This site asks a binder to satisfy two kinds of chemistry at once. It is built mostly from loops in which acidic side chains lie close to leucines, valines and exposed backbone, so a partner has to cover greasy patches while giving the neighboring charges something to pair with. The target is a phospholipase/carboxylesterase/thioesterase domain-containing protein from Sphaerotilaceae, and the binder is a nanobody. All structures and binding changes described here come from computation, and none was observed experimentally.

Target sequence: MSIDPPANATPTPPAIVHLPASGAVDLCFVLLHGVGGDAASMAPLREALREQYPQAALVSLNGPEALADGGQAWFDVQGLDADTLLQRLDAALPALVQRIQAWGQHFELSWERVALAGFSQGATMALEAVQAQDQLAGRVLAFSGGHARAPQHAPQEVSLHLLHGLADELVPYQPVVAMARSLVALGADVTADVLPEVGHALHPKLVERGMEQLRTFVPARVWRSAMEAAQAQKDQEEEQAQADGAKPQA

Starting nanobody: DVQLVESGGGLVNPGGSLRLSCAASGRTSGILAMGWFRQAPGKEREFVVAITLYGFPHDAVSLEGRFTISRDNAKNTVYLQINSLRPEDTAVYYCASAPRFGGGSLRSPESYDYWGQGTLVTVSS

Residues are numbered sequentially along each chain, without an antibody numbering scheme. In the starting model, the binder's CDR1 lies against target A68, V35 and L170, while CDR2 covers target V77, L80 and the stretch from E169 to P172. CDR3 reaches target D69, E169, L170 and H200, and framework residue N73 meets the target loop around L80. Each round mutates the running best, initially this design.

## Round 1: Y114R

Y114R, in CDR3, scores below the starting design. The tyrosine only grazes target D69, and an arginine might seem a natural partner for that acid. The variant has no reliable modelled pose, however, so there is no evidence of a salt bridge, and the contacts leave the loss unexplained.

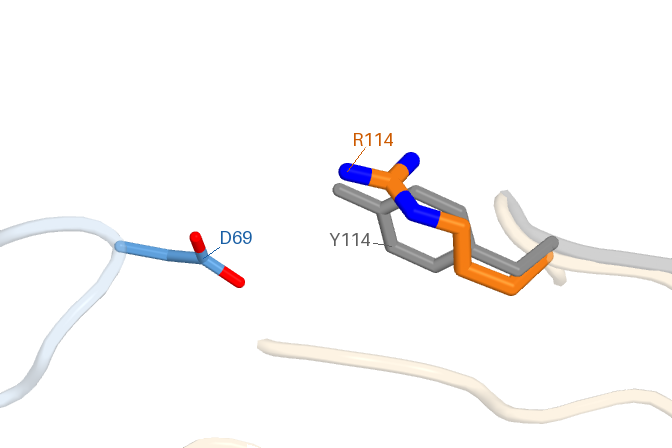
Y114R beside target D69, with the old side chain in gray, the new one in orange and target residues in blue. In every panel, a dashed line is a polar contact in that particular model; a bond that most other predictions lack is treated as absent in the text.

## Round 2: T28S and L53K

T28S in CDR1 together with L53K in CDR2 underperforms badly in silico. T28 makes only marginal contact with target Q78, whereas L53 rests against target V77 and L80. The variant cannot be placed with confidence. Putting a charge on that hydrophobic patch is the likelier cause, although this round does not separate the mutations.

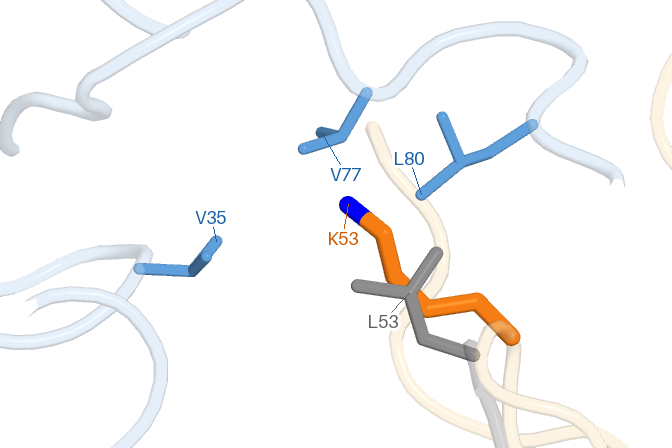
L53K overlaid on the earlier design's pose, with target V35, V77 and L80.

## Round 3: L53R and L106H

Combining L53R with the CDR3 mutation L106H is predicted to be strongly deleterious. Again a cation replaces the leucine facing target V77 and L80, and again no dependable pose emerges. The repetition suggests that this patch resists positive charge. L106H may share the blame, since L106 lies against target E169 and hydrogen-bonds to it through its backbone.

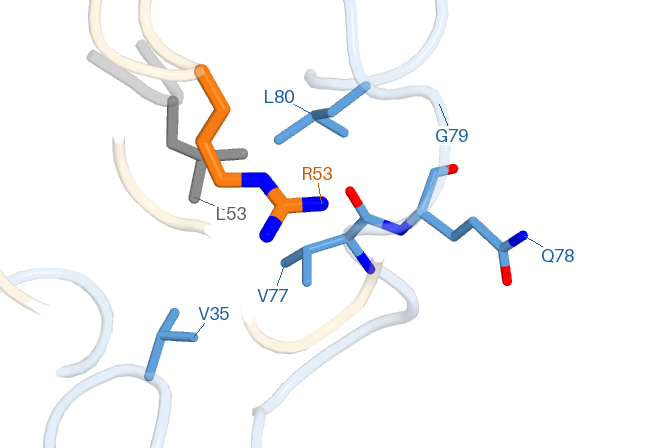
L53R overlaid on the earlier design's pose, with target V35, V77, Q78, G79 and L80.

## Round 4: G104S

With G104S in CDR3, the nanobody is expected to be a weaker binder. The glycine scarcely contacts target E169, and the serine variant's placement is uncertain. The loop may need a backbone shape that glycine adopts more easily, but the contacts cannot establish this.

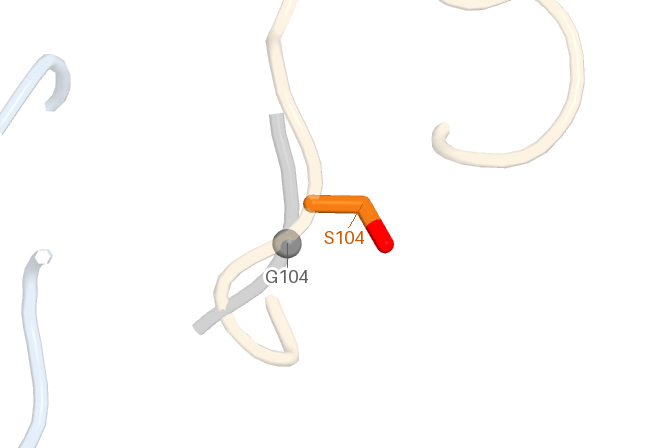
G104S, with no target residue close enough to be drawn.

## Round 5: T28S

T28S alone is predicted to be neutral, and the starting design remains the running best. Serine brushes target Q78 just as threonine does. Next door, binder S29 trades its hydrogen bond to the backbone of target A68 for one to target D69, and settles against both residues. This tolerance points to L53K as the main cause of the loss in round 2.

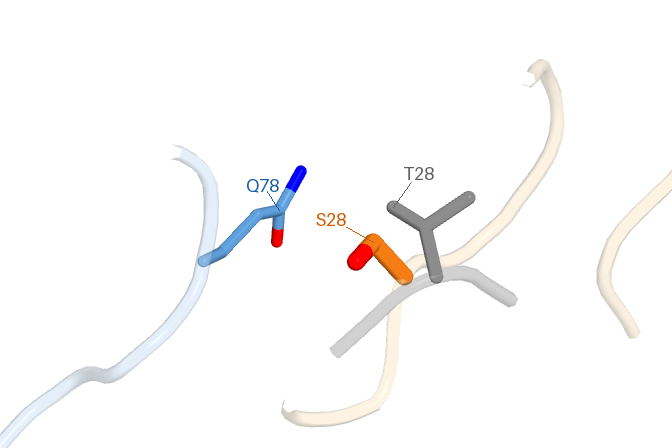
T28S beside target Q78.

## Round 6: P99R and L106V

The CDR3 pair P99R and L106V outperforms the starting design in silico and becomes the running best. Where proline hardly reaches target D69, arginine lies against it and forms a salt bridge. V106 keeps the leucine's packing and backbone hydrogen bond with target E169, and binder framework residue R71 gains a hydrogen bond to the backbone of target L80. The new charge pair is a plausible source of the gain, but neither mutation is tested alone.

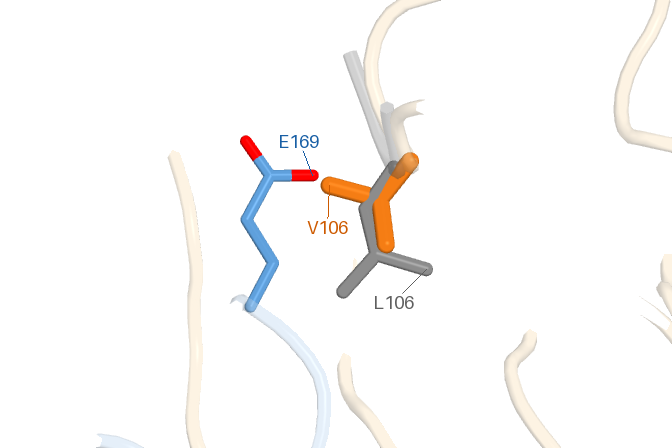
L106V beside target E169.

## Round 7: H58Y

H58Y, in CDR2, scores above the running best and is carried forward. Both residues lie against target E169 and hydrogen-bond to its backbone, so the contacts do not explain the gain. The larger ring and its hydroxyl may simply fit better. The improvement comes even though binder D1 now sits near the like charge of target D69.

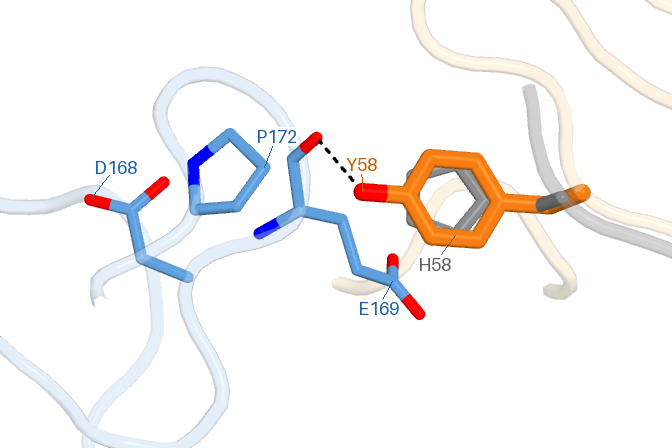
H58Y with target D168, E169 and P172.

## Round 8: F56Y

The CDR2 mutation F56Y scores about level with the running best and is not kept. Either ring rests on target P172, a common pairing of aromatic and proline, and the added hydroxyl finds no new partner. Binder D1 is no longer close to target D69, with no evident benefit.

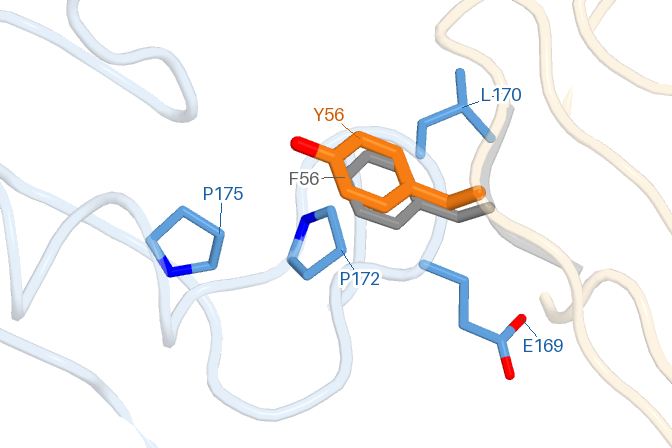
F56Y with target E169, L170, P172 and P175.

## Round 9: L53V and Y58T

A variant carrying L53V and Y58T falls far below the running best in the predictions, and it has no trustworthy pose. Valine shortens the side chain facing target V77 and L80 while keeping it hydrophobic. Threonine removes the ring against target E169 and is probably too short to make the same backbone hydrogen bond. Either mutation could contribute on this evidence.

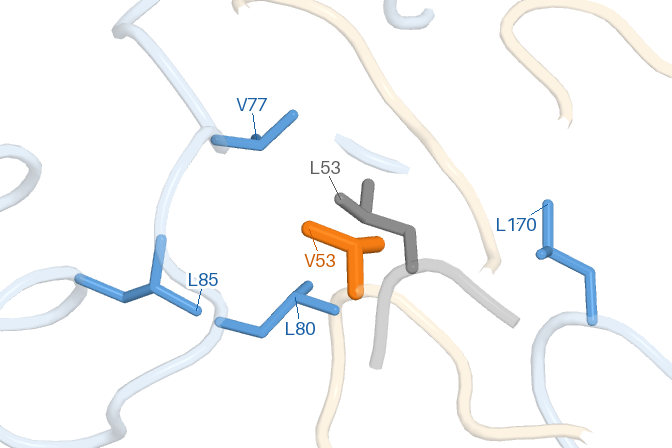
L53V with target V77, L80, L85 and L170.

## Round 10: Y58K

Y58K is expected to give a much weaker binder. Despite the nearby acids, target D168 and E169, the lysine variant yields no convincing pose. Histidine and tyrosine both work here, while the threonine and lysine variants fare poorly. That pattern suggests the position needs a flat ring that can hydrogen-bond, and that complementary charge is no substitute.

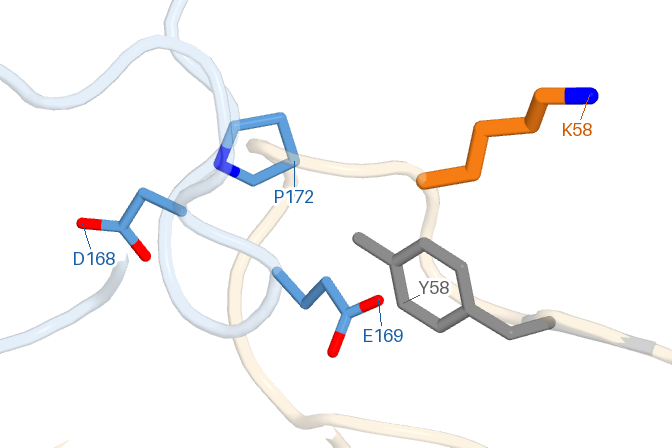
Y58K overlaid on the earlier design's pose, with target D168, E169 and P172.

## Round 11: L53V and F56Y

Pairing L53V with F56Y is predicted to be beneficial, and both enter the running best. V53 still contacts target V77 and L80, and Y56 still covers target P172, so the contacts give no clear reason for the gain. Because F56Y alone is neutral, the benefit probably comes from the valine or from the combination. The result also implicates Y58T in the loss of round 9.

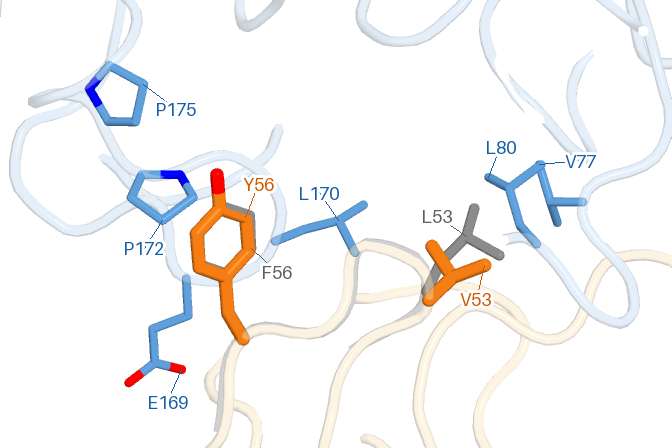
L53V and F56Y with target V77, L80, E169, L170, P172 and P175.

## Round 12: Y54F

Y54F, in CDR2, scores far below the running best. Tyrosine touches target L80, L170 and V171, but phenylalanine loses L80. Although binder R71 picks up contact with that leucine, binder S29 loses its hydrogen bond to the backbone of target A68, binder L32 leaves target V35, and binder N73 leaves target G79. No hydrogen bond from the tyrosine hydroxyl to the target is evident, so it may instead help seat the ring and the surrounding loops.

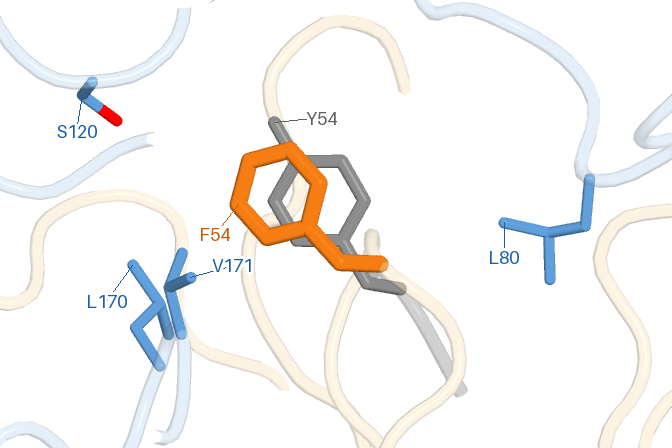
Y54F with target L80, S120, L170 and V171.

## Round 13: A98I

A98I, at the base of CDR3, outperforms the running best in silico and replaces it. Neither residue makes lasting contact with the target, but binder S29 gains a hydrogen bond from its own backbone to target Q78. The effect is presumably indirect, with the bulkier side chain perhaps bracing the nanobody's loops.

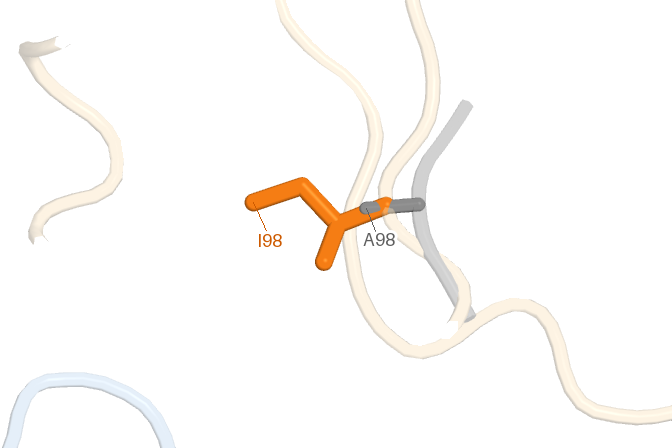
A98I, with no target residue close enough to be drawn.

## Round 14: S29Q and L32T

Together, the CDR1 mutations S29Q and L32T are predicted to be highly deleterious. Q29 keeps the backbone hydrogen bond to target Q78 and reaches target L67 and D76, but gives up the serine's bond to the backbone of target A68. Where L32 covers target V35 and L170, the smaller, more polar threonine only skims L170. Binder Y114 also loses a hydrogen bond to target D69. Lost hydrophobic cover is a reasonable explanation, though the mutations are not separated.

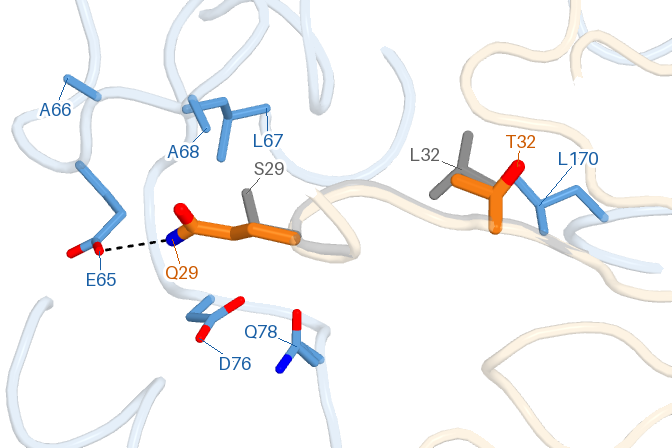
S29Q and L32T with target E65, A66, L67, A68, D76, Q78 and L170.

## What the target favors

The best design overall is the one from round 13, carrying L53V, F56Y, H58Y, A98I, P99R and L106V. It scores far above the start, and its interface is modelled with confidence.

Final nanobody: DVQLVESGGGLVNPGGSLRLSCAASGRTSGILAMGWFRQAPGKEREFVVAITVYGYPYDAVSLEGRFTISRDNAKNTVYLQINSLRPEDTAVYYCASIRRFGGGSVRSPESYDYWGQGTLVTVSS

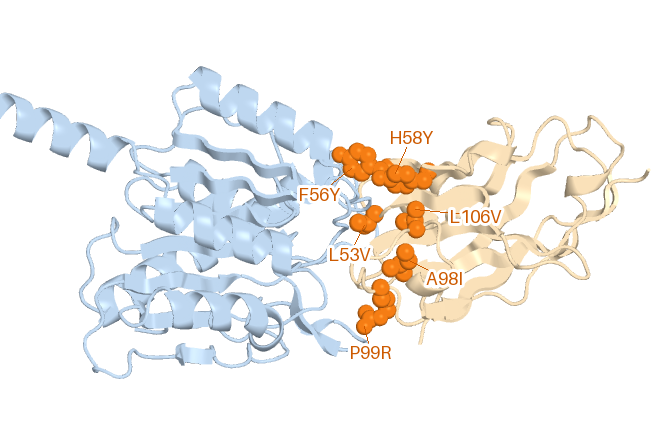
The final complex, with the target in pale blue, the binder in pale orange and side chains that differ from the start as orange spheres.

The predictions favor hydrophobic cover for the target's nonpolar patches. On the binder, this means valine or leucine at position 53 against target V77 and L80, with L32 and F101 retained around target L170. Position 54 prefers tyrosine to phenylalanine, while either ring serves at position 56 over target P172. Position 58 does best with tyrosine, which meets the backbone of target E169.

The acids are best met from specific positions. Binder R99 and R27 pair with target D69, while binder S105, the backbone of V106 and R107 engage target E169. Behind the interface, isoleucine is favored over alanine at binder position 98.

The predictions argue against cations at binder position 53, losing the ring at 58, removing the hydroxyl at 54, serine at 104, and the combination of a longer residue at 29 with a small polar one at 32. A nearby acid is not reason enough to add positive charge, as Y114R and Y58K both underperform in silico.